Interviewer: The target is pilin from Fluviicoccus.

Target sequence: MAFQDRPCTGSARPLKSRVDARRSAAKPAVPVPVAVAPAVTTTPPQRAAIAEGMALLAPVKVQLVEYYQSQGRFPASNAALGLPPANQYVRRAVIGLEVRPKGVLLVRFNGQSGVEGGEVRLQADVSKPHMGLGWECTTPSFRDIAEWAGSCRYTGN

Starting minibinder: YYYYLLLMKYYDPQLYRMFIDDVREIREIFDADPDADREEERELLEELFRFYIYRFLNRLRRR

A model of the two together, with the target as the first chain:
């Protein structure tokens, strides 16, 4: 008996799952996982993460417009606008911002957005040259985006 | 501050319009969630505001 400090076994693993408590999450599953209460209740909602990306894109849109107006073409890269490399754009939810050819801007997010590696894409729209550049927003990642960011639409698949 | 916004609206209306559009977009996203983190919204709008003011002054100086 004493030699069975096997307790380690019964306890450990497998299975535990139920832990889930496994799925248990359920139990304390009081709808509010108190455990995280404070802080994390301020876990940025998916919307706040996307708003961070849009705010970060704003200066880049301005610079792209100025570039387009002075050069008659779109910049092909972050460097063409004098911007840091894409992976230096790191914030709470944003993990990168990239200028691509043909008037495309991409921002990528970490899991706080709801989709690790999720992406929002802006396409400059030159169909109304007398009004300057418009911007079309799409995302292959955020299925419900139009419900809270009506200017953006989901293009998944 | 909005003092600079009045100057921007008058002297650089294209930049002003871009600013207003960006603010509207961000506010729309946060308004869709009444429980959204207002502190985070404020931080984003303040950073945005500082950028546009800086850019406006820079563009005036180059003229």
């Amino acid at each position: 008996m004493a030699f069975q400090d096997r307790p380690c076994t019964g306890s450990a693993r497998p299975l535990k799952s139920r832990v889930d408590a496994r799925r248990s999450a359920a139990k304390p599953a009081v709808p509010v996982p108190v455990a995280v209460a404070p802080a994390v209740t301020t876990t940025p909602p998916q919307r706040a993460a996307i708003a961070e990306g849009m705010a970060l894109l704003a200066p880049v849109k301005v610079q792209l417009v100025e570039y387009y107006q002075s050069q008659g073409r779109f910049p092909a890269s972050n460097a063409a606008l004098g911007l840091p490399p894409a992976n230096q754009y790191v914030r709470r939810a944003v993990i990168g911002l990239e200028v691509r050819p043909k008037g495309v801007l991409l921002v990528r997010f970490n899991g706080q957005s709801g989709v690790e590696g999720g992406e929002v894409r802006l396409q400059a729209d030159v169909s109304k040259p007398h009004m300057g550049l418009g911007w079309e927003c799409t995302t292959p990642s955020f299925r419900d985006i139009a419900e809270w960011a009506g200017s953006c639409r989901y293009t998944g698949n | 501050y909005y003092y600079y916004l009045l100057l921007m609206k008058y002297y650089d209306p294209q930049l002003y319009r871009m600013f207003i559009d960006d603010v509207r977009e961000i506010r729309e996203i946060f308004d869709a969630d009444p429980d959204a983190d207002r502190e985070e919204e404020r931080e984003l709008l303040e950073e945005l505001f500082r950028f546009y003011i800086y850019r406006f002054l820079n563009r005036l100086r180059r003229r």

All structures and outcomes here are computed predictions, with no binding measured.

What happens with E25M and I29V in the binder's second helix?

Designer: Binder Glu25 rests on target Met54 and hydrogen-bonds to Ser151, while Ile29 nestles among the target's Arg47, Ala51, Trp148 and Ala149. The pair ranks lower than the starting design, which remains the baseline. No reliable bound arrangement emerges, so I can only suggest that removing a polar bond and trimming a well-surrounded side chain loosens this patch.

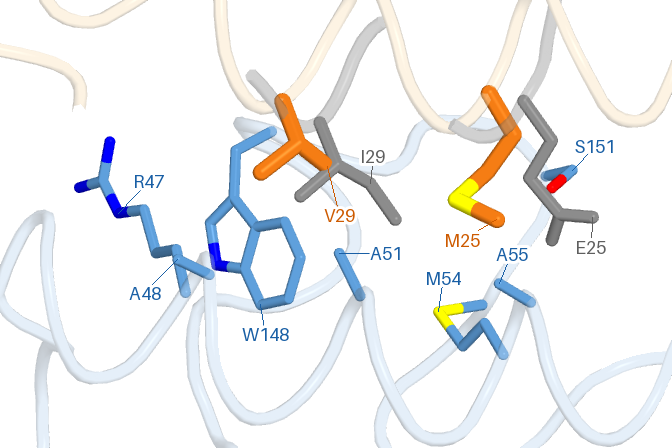
Binder I29V and E25M near target Arg47, Met54, Trp148 and Ser151, with old side chains gray, new ones orange and target residues blue. Dashes in these pictures mark polar contacts in a single prediction; the discussion ignores those that don't recur across predictions.

Interviewer: What about D22M with Y52M?

Designer: Binder Asp22 touches target Ala58 and forms a salt bridge with Lys61; Tyr52, in the binder's third helix, leans on target Val62. This is a predicted loss. Both methionines keep those neighbours, and binder Arg55 also reaches Val62, but methionine cannot pair with lysine's charge, a plausible cost.

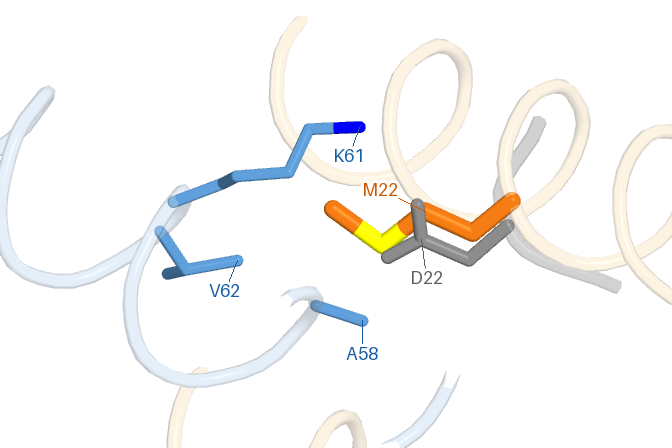
Binder D22M beside target Ala58, Lys61 and Val62.

Interviewer: And I29A with R55K?

Designer: Binder Ile29 fills the patch by target Trp148, and Arg55 forms a salt bridge with target Glu66. The variant is far less likely to bind, by the model, and its placement is uncertain. Lysine keeps the charge whereas alanine gives up much nonpolar surface, so I suspect position 29, though neither replacement is isolated.

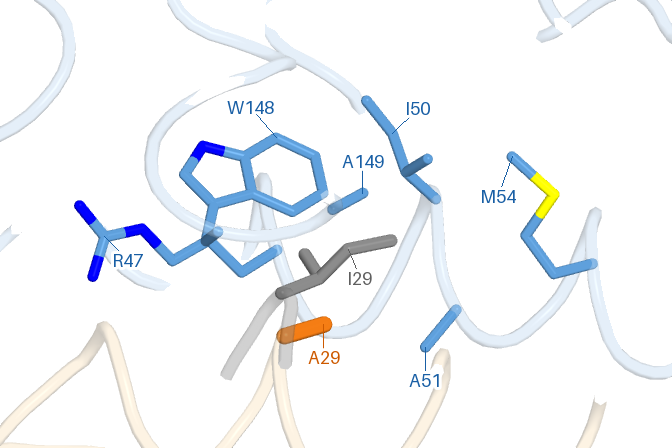
Binder I29A among target Arg47, Ala51, Trp148 and Ala149.

Interviewer: How do D22S and F51Y fare?

Designer: Binder Asp22 pairs with target Lys61, and Phe51, in the third helix, covers target Pro59 and Val62. The combination is expected to hurt. Serine only grazes Ala58 and Lys61, and Tyr51 keeps Pro59 but leaves Val62. Binder Tyr52 gains packing and a backbone hydrogen bond at target Ala58, and Arg55 meets target Val62, apparently too little to make up for the lost charge pair and cover.

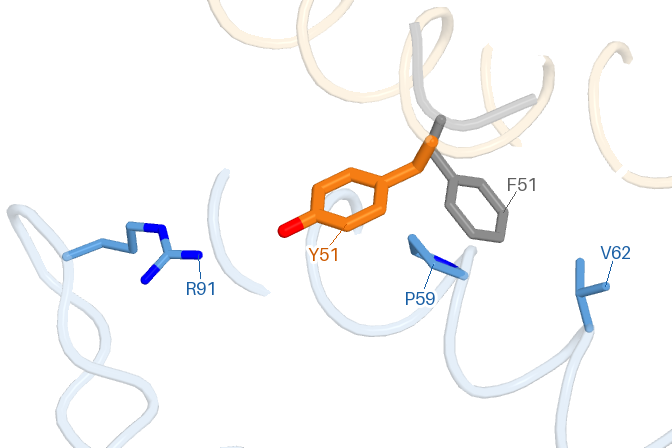
Binder F51Y with target Pro59, Val62 and Arg91.

Interviewer: What comes of I26F and E28D?

Designer: On the binder's second helix, Ile26 sits against target Ala55 and Glu28 brushes target Trp148. The predicted loss is large. There is no dependable structure to explain it, although a rigid phenyl ring might crowd the close approach that a small alanine allows.

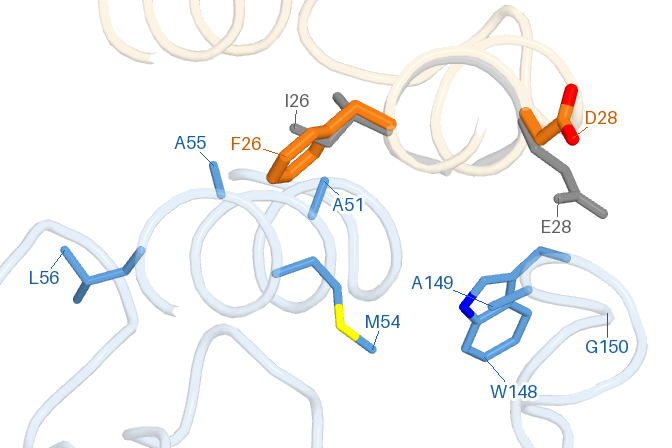
Binder I26F and E28D, laid onto the earlier design's pose, near target Ala55 and Trp148.

Interviewer: What about Q14M with A32S?

Designer: These lie toward opposite ends of the second helix. Binder Gln14 skims target Val65 and Gln69, and Ala32 rests on target Trp148. The pair ranks far higher and becomes the baseline. Met14 settles against target Val65, Gln69 and Gly132. Ser32 keeps Trp148 and hydrogen-bonds to target Arg47 through both side chain and backbone. Flexible methionine probably fills loose space while serine adds polar bonding with little bulk; either or both could be responsible.

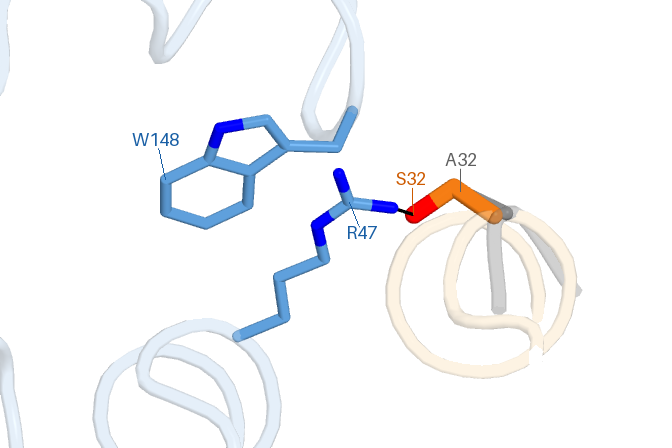
Binder A32S beside target Arg47 and Trp148, with the old binder laid onto the new pose.

Interviewer: And I26L with R59D?

Designer: Binder Ile26 contacts target Ala55, and Arg59, on the third helix, pairs with target Glu66. This round is predicted to impair binding. Leu26 moves to target Ala51, and Asp59 has no lasting partner. Leucine's different branching may fit less well, and an acid may be unwelcome near Glu66.

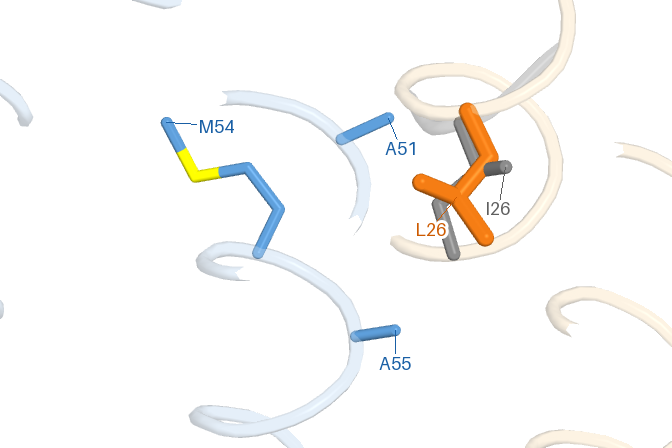
Binder I26L near target Ala51, Met54 and Ala55.

Interviewer: How about E28V and F51L?

Designer: In this baseline, binder Glu28 hydrogen-bonds to the backbone of target Gly150, and Phe51 spans target Pro59 and Val62. The variant ranks far lower. The binder shifts: Val28 just brushes target Trp148, Leu51 holds only Pro59, and Met14 leaves target Gln69. New contacts with target Arg91, Ala55 and Ala58 do not compensate. Leucine may be too small to replace the ring.

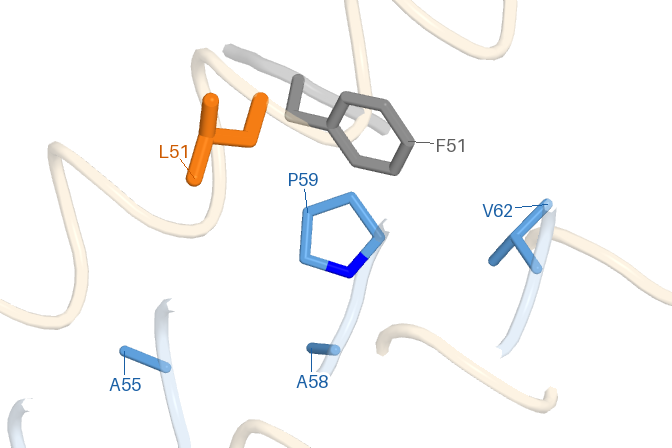
Binder F51L with target Ala55, Ala58, Pro59 and Val62.

Interviewer: What do E40F and F51W do?

Designer: Binder Glu40, in the third helix, forms a salt bridge with target Arg92 but lies near the like-charged Glu52. Binder Phe51 covers target Pro59 and Val62. The result is a predicted gain, and both replacements join the baseline. In a shifted pose, Phe40 lies against target Ala48, Glu52 and Arg92, while Trp51 retains Pro59 and Val62. Binder Leu48 also reaches Pro59, and Glu28 loses its hydrogen bond. Relief of repulsion and broader aromatic packing could each contribute.

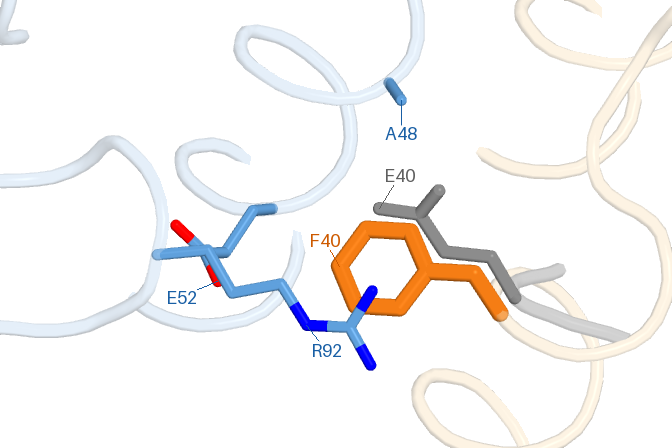
Binder E40F among target Ala48, Glu52 and Arg92.

Interviewer: And W51F with R59Y?

Designer: Binder Trp51 lies over target Pro59 and Val62, while Arg59 both touches and pairs with target Glu66. This is expected to hurt considerably. Phe51 keeps the same partners, but Tyr59 makes no stable contact and binder Leu48 leaves Pro59. The smaller ring and the missing salt bridge may share the cost.

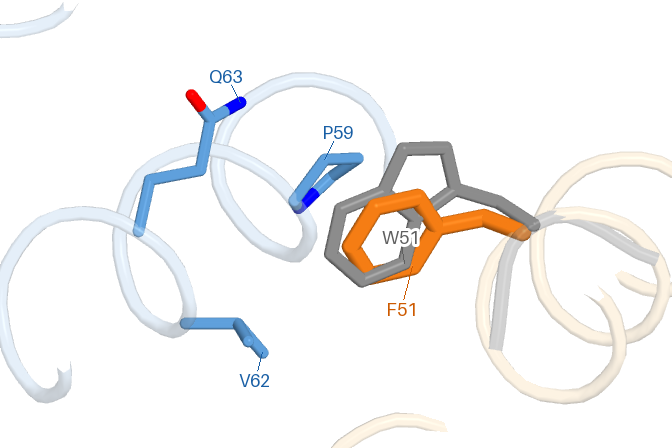
Binder W51F beside target Pro59, Val62 and Gln63.

Interviewer: What if W51F comes with E39A?

Designer: Binder Trp51 again starts on target Pro59 and Val62; Glu39, on the same binder helix, has no regular partner. The variant is less likely to bind, by the model. Ala39 also stays clear of the target, Phe51 keeps both neighbours, and Leu48 again leaves Pro59. That suggests tryptophan's larger face matters, though an indirect effect of E39A remains possible.

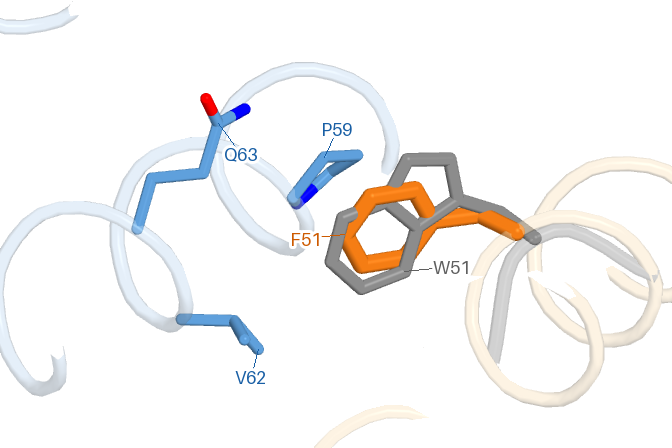
Binder W51F with target Pro59, Val62 and Gln63.

Interviewer: How do E25T and D33L fare?

Designer: Binder Glu25 meets target Met54 and bonds to Ser151, while Asp33, in a binder loop, rests on target Arg47. They bring a large predicted loss. Thr25 hardly reaches Ser151. Leu33 keeps Arg47 and adds target Pro44, and binder Glu28 and Pro34 gain contacts, but Ser32 loses its hydrogen bonds to Arg47. Extra packing seems a poor trade for these polar links.

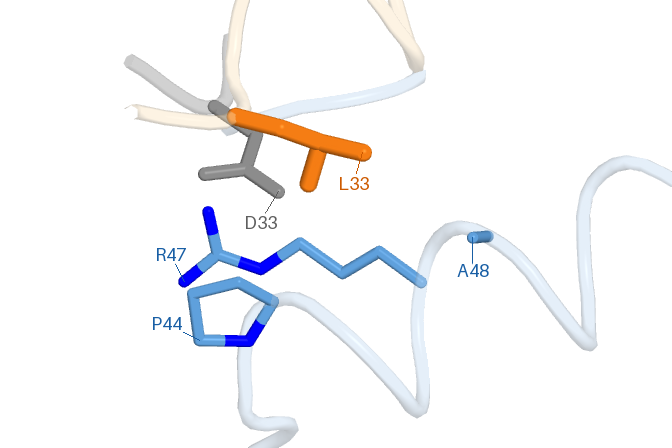
Binder D33L near target Pro44, Arg47 and Ala48.

Interviewer: What about L44Y with R55L?

Designer: Binder Leu44, in the third helix, fits against target Ala51, Glu52 and Ala55, and Arg55 pairs with target Glu66. These are predicted to impair binding severely. The binder moves, with Tyr44 leaving target Ala55, Phe40 leaving Glu52 and Trp51 leaving Val62. Leu55 finds target Pro59 and Val62, and binder Arg62 takes up a bridge to Glu66. Tyrosine's bulk may push the helix out of position.

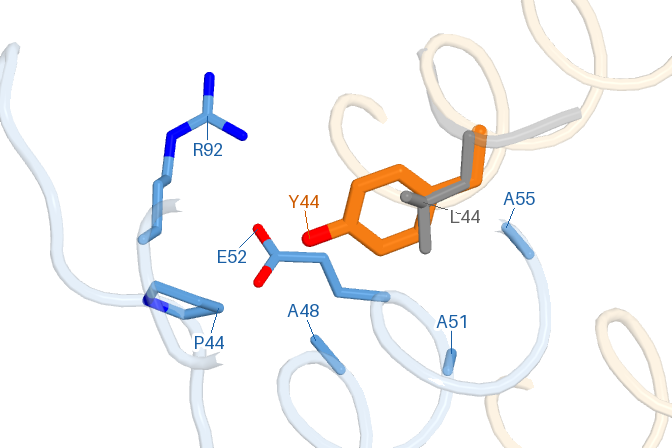
Binder L44Y near target Ala51, Glu52 and Ala55, with the old binder laid onto the new pose.

Interviewer: And L44F with W51L?

Designer: Binder Leu44 occupies that same alanine-rich spot, and Trp51 covers target Pro59 and Val62. The design ranks far below the baseline, with no trustworthy placement. Too much bulk at 44 and too little at 51 would agree with earlier rounds, but that is inference.

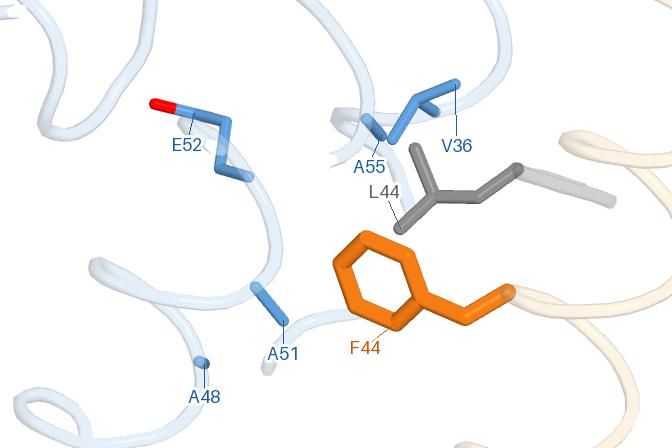
Binder L44F beside target Ala48, Ala51, Glu52 and Ala55.

Interviewer: What comes of Y1D and E28S?

Designer: Tyr1, at the binder's amino terminus, has no persistent target contact, and Glu28 only grazes target Trp148. The pair is predicted to improve binding and is carried forward. Asp1 stays off the target, Ser28 still grazes Trp148, and binder Leu48 leaves target Pro59. The contacts do not explain this gain.

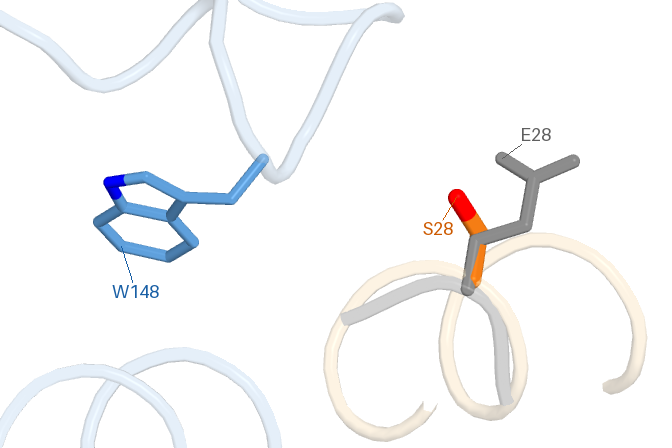
Binder E28S beside target Trp148.

Interviewer: How about Y52H and R59F?

Designer: Binder Tyr52 leans on target Val62, and Arg59 pairs with target Glu66. The ranking is essentially unchanged, so the baseline stays. His52 scarcely meets Val62, Phe59 has no steady partner, binder Asp33 leaves target Arg47, and binder Asp12 nears the like-charged Glu66. New packing of binder Ile26 on target Met54 and Leu48 on target Ala58 may offset this. The Arg59 bridge appears dispensable here.

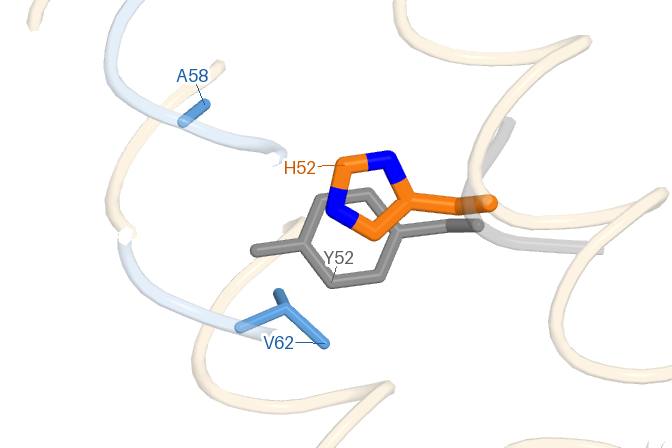
Binder Y52H near target Ala58 and Val62.

Interviewer: Which design ranks highest overall?

Designer: The one carrying Y1D, Q14M, E28S, A32S, E40F and F51W. By the model, it is far more likely to bind than the start, and its interface is confidently predicted.

Final sequence: DYYYLLLMKYYDPMLYRMFIDDVREIRSIFDSDPDADREFERELLEELFRWYIYRFLNRLRRR

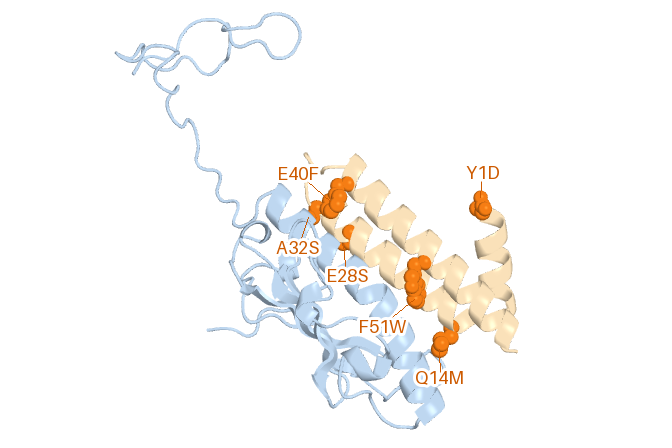
The final complex, with the target pale blue, the binder pale orange and side chains that differ from the start as orange spheres.

Interviewer: What does this target want from a binder?

Designer: The predictions favor two helices covering its largely nonpolar helical face, although paired replacements make each preference an inference. On the binder, they favor methionine at 14 against target Val65, isoleucine at 29 by target Trp148, phenylalanine at 40 by target Ala48 and Glu52, and tryptophan at 51 over target Pro59 and Val62. Binder Ile26 and Leu44 suit the small alanines opposite them. Binder Leu15, Met18 and Phe30 add packing, and Glu43 pairs with target Arg92, but these go untested.

Around that core, the predictions favor matched polar partners: binder Asp22 for target Lys61, Glu25 for target Ser151, Ser32 for target Arg47, and Arg55 for target Glu66. They disfavor designs with rings at binder positions 26 or 44, smaller side chains at 29 or 51, or the acids at 22 and 25 removed, even when new contacts appear elsewhere.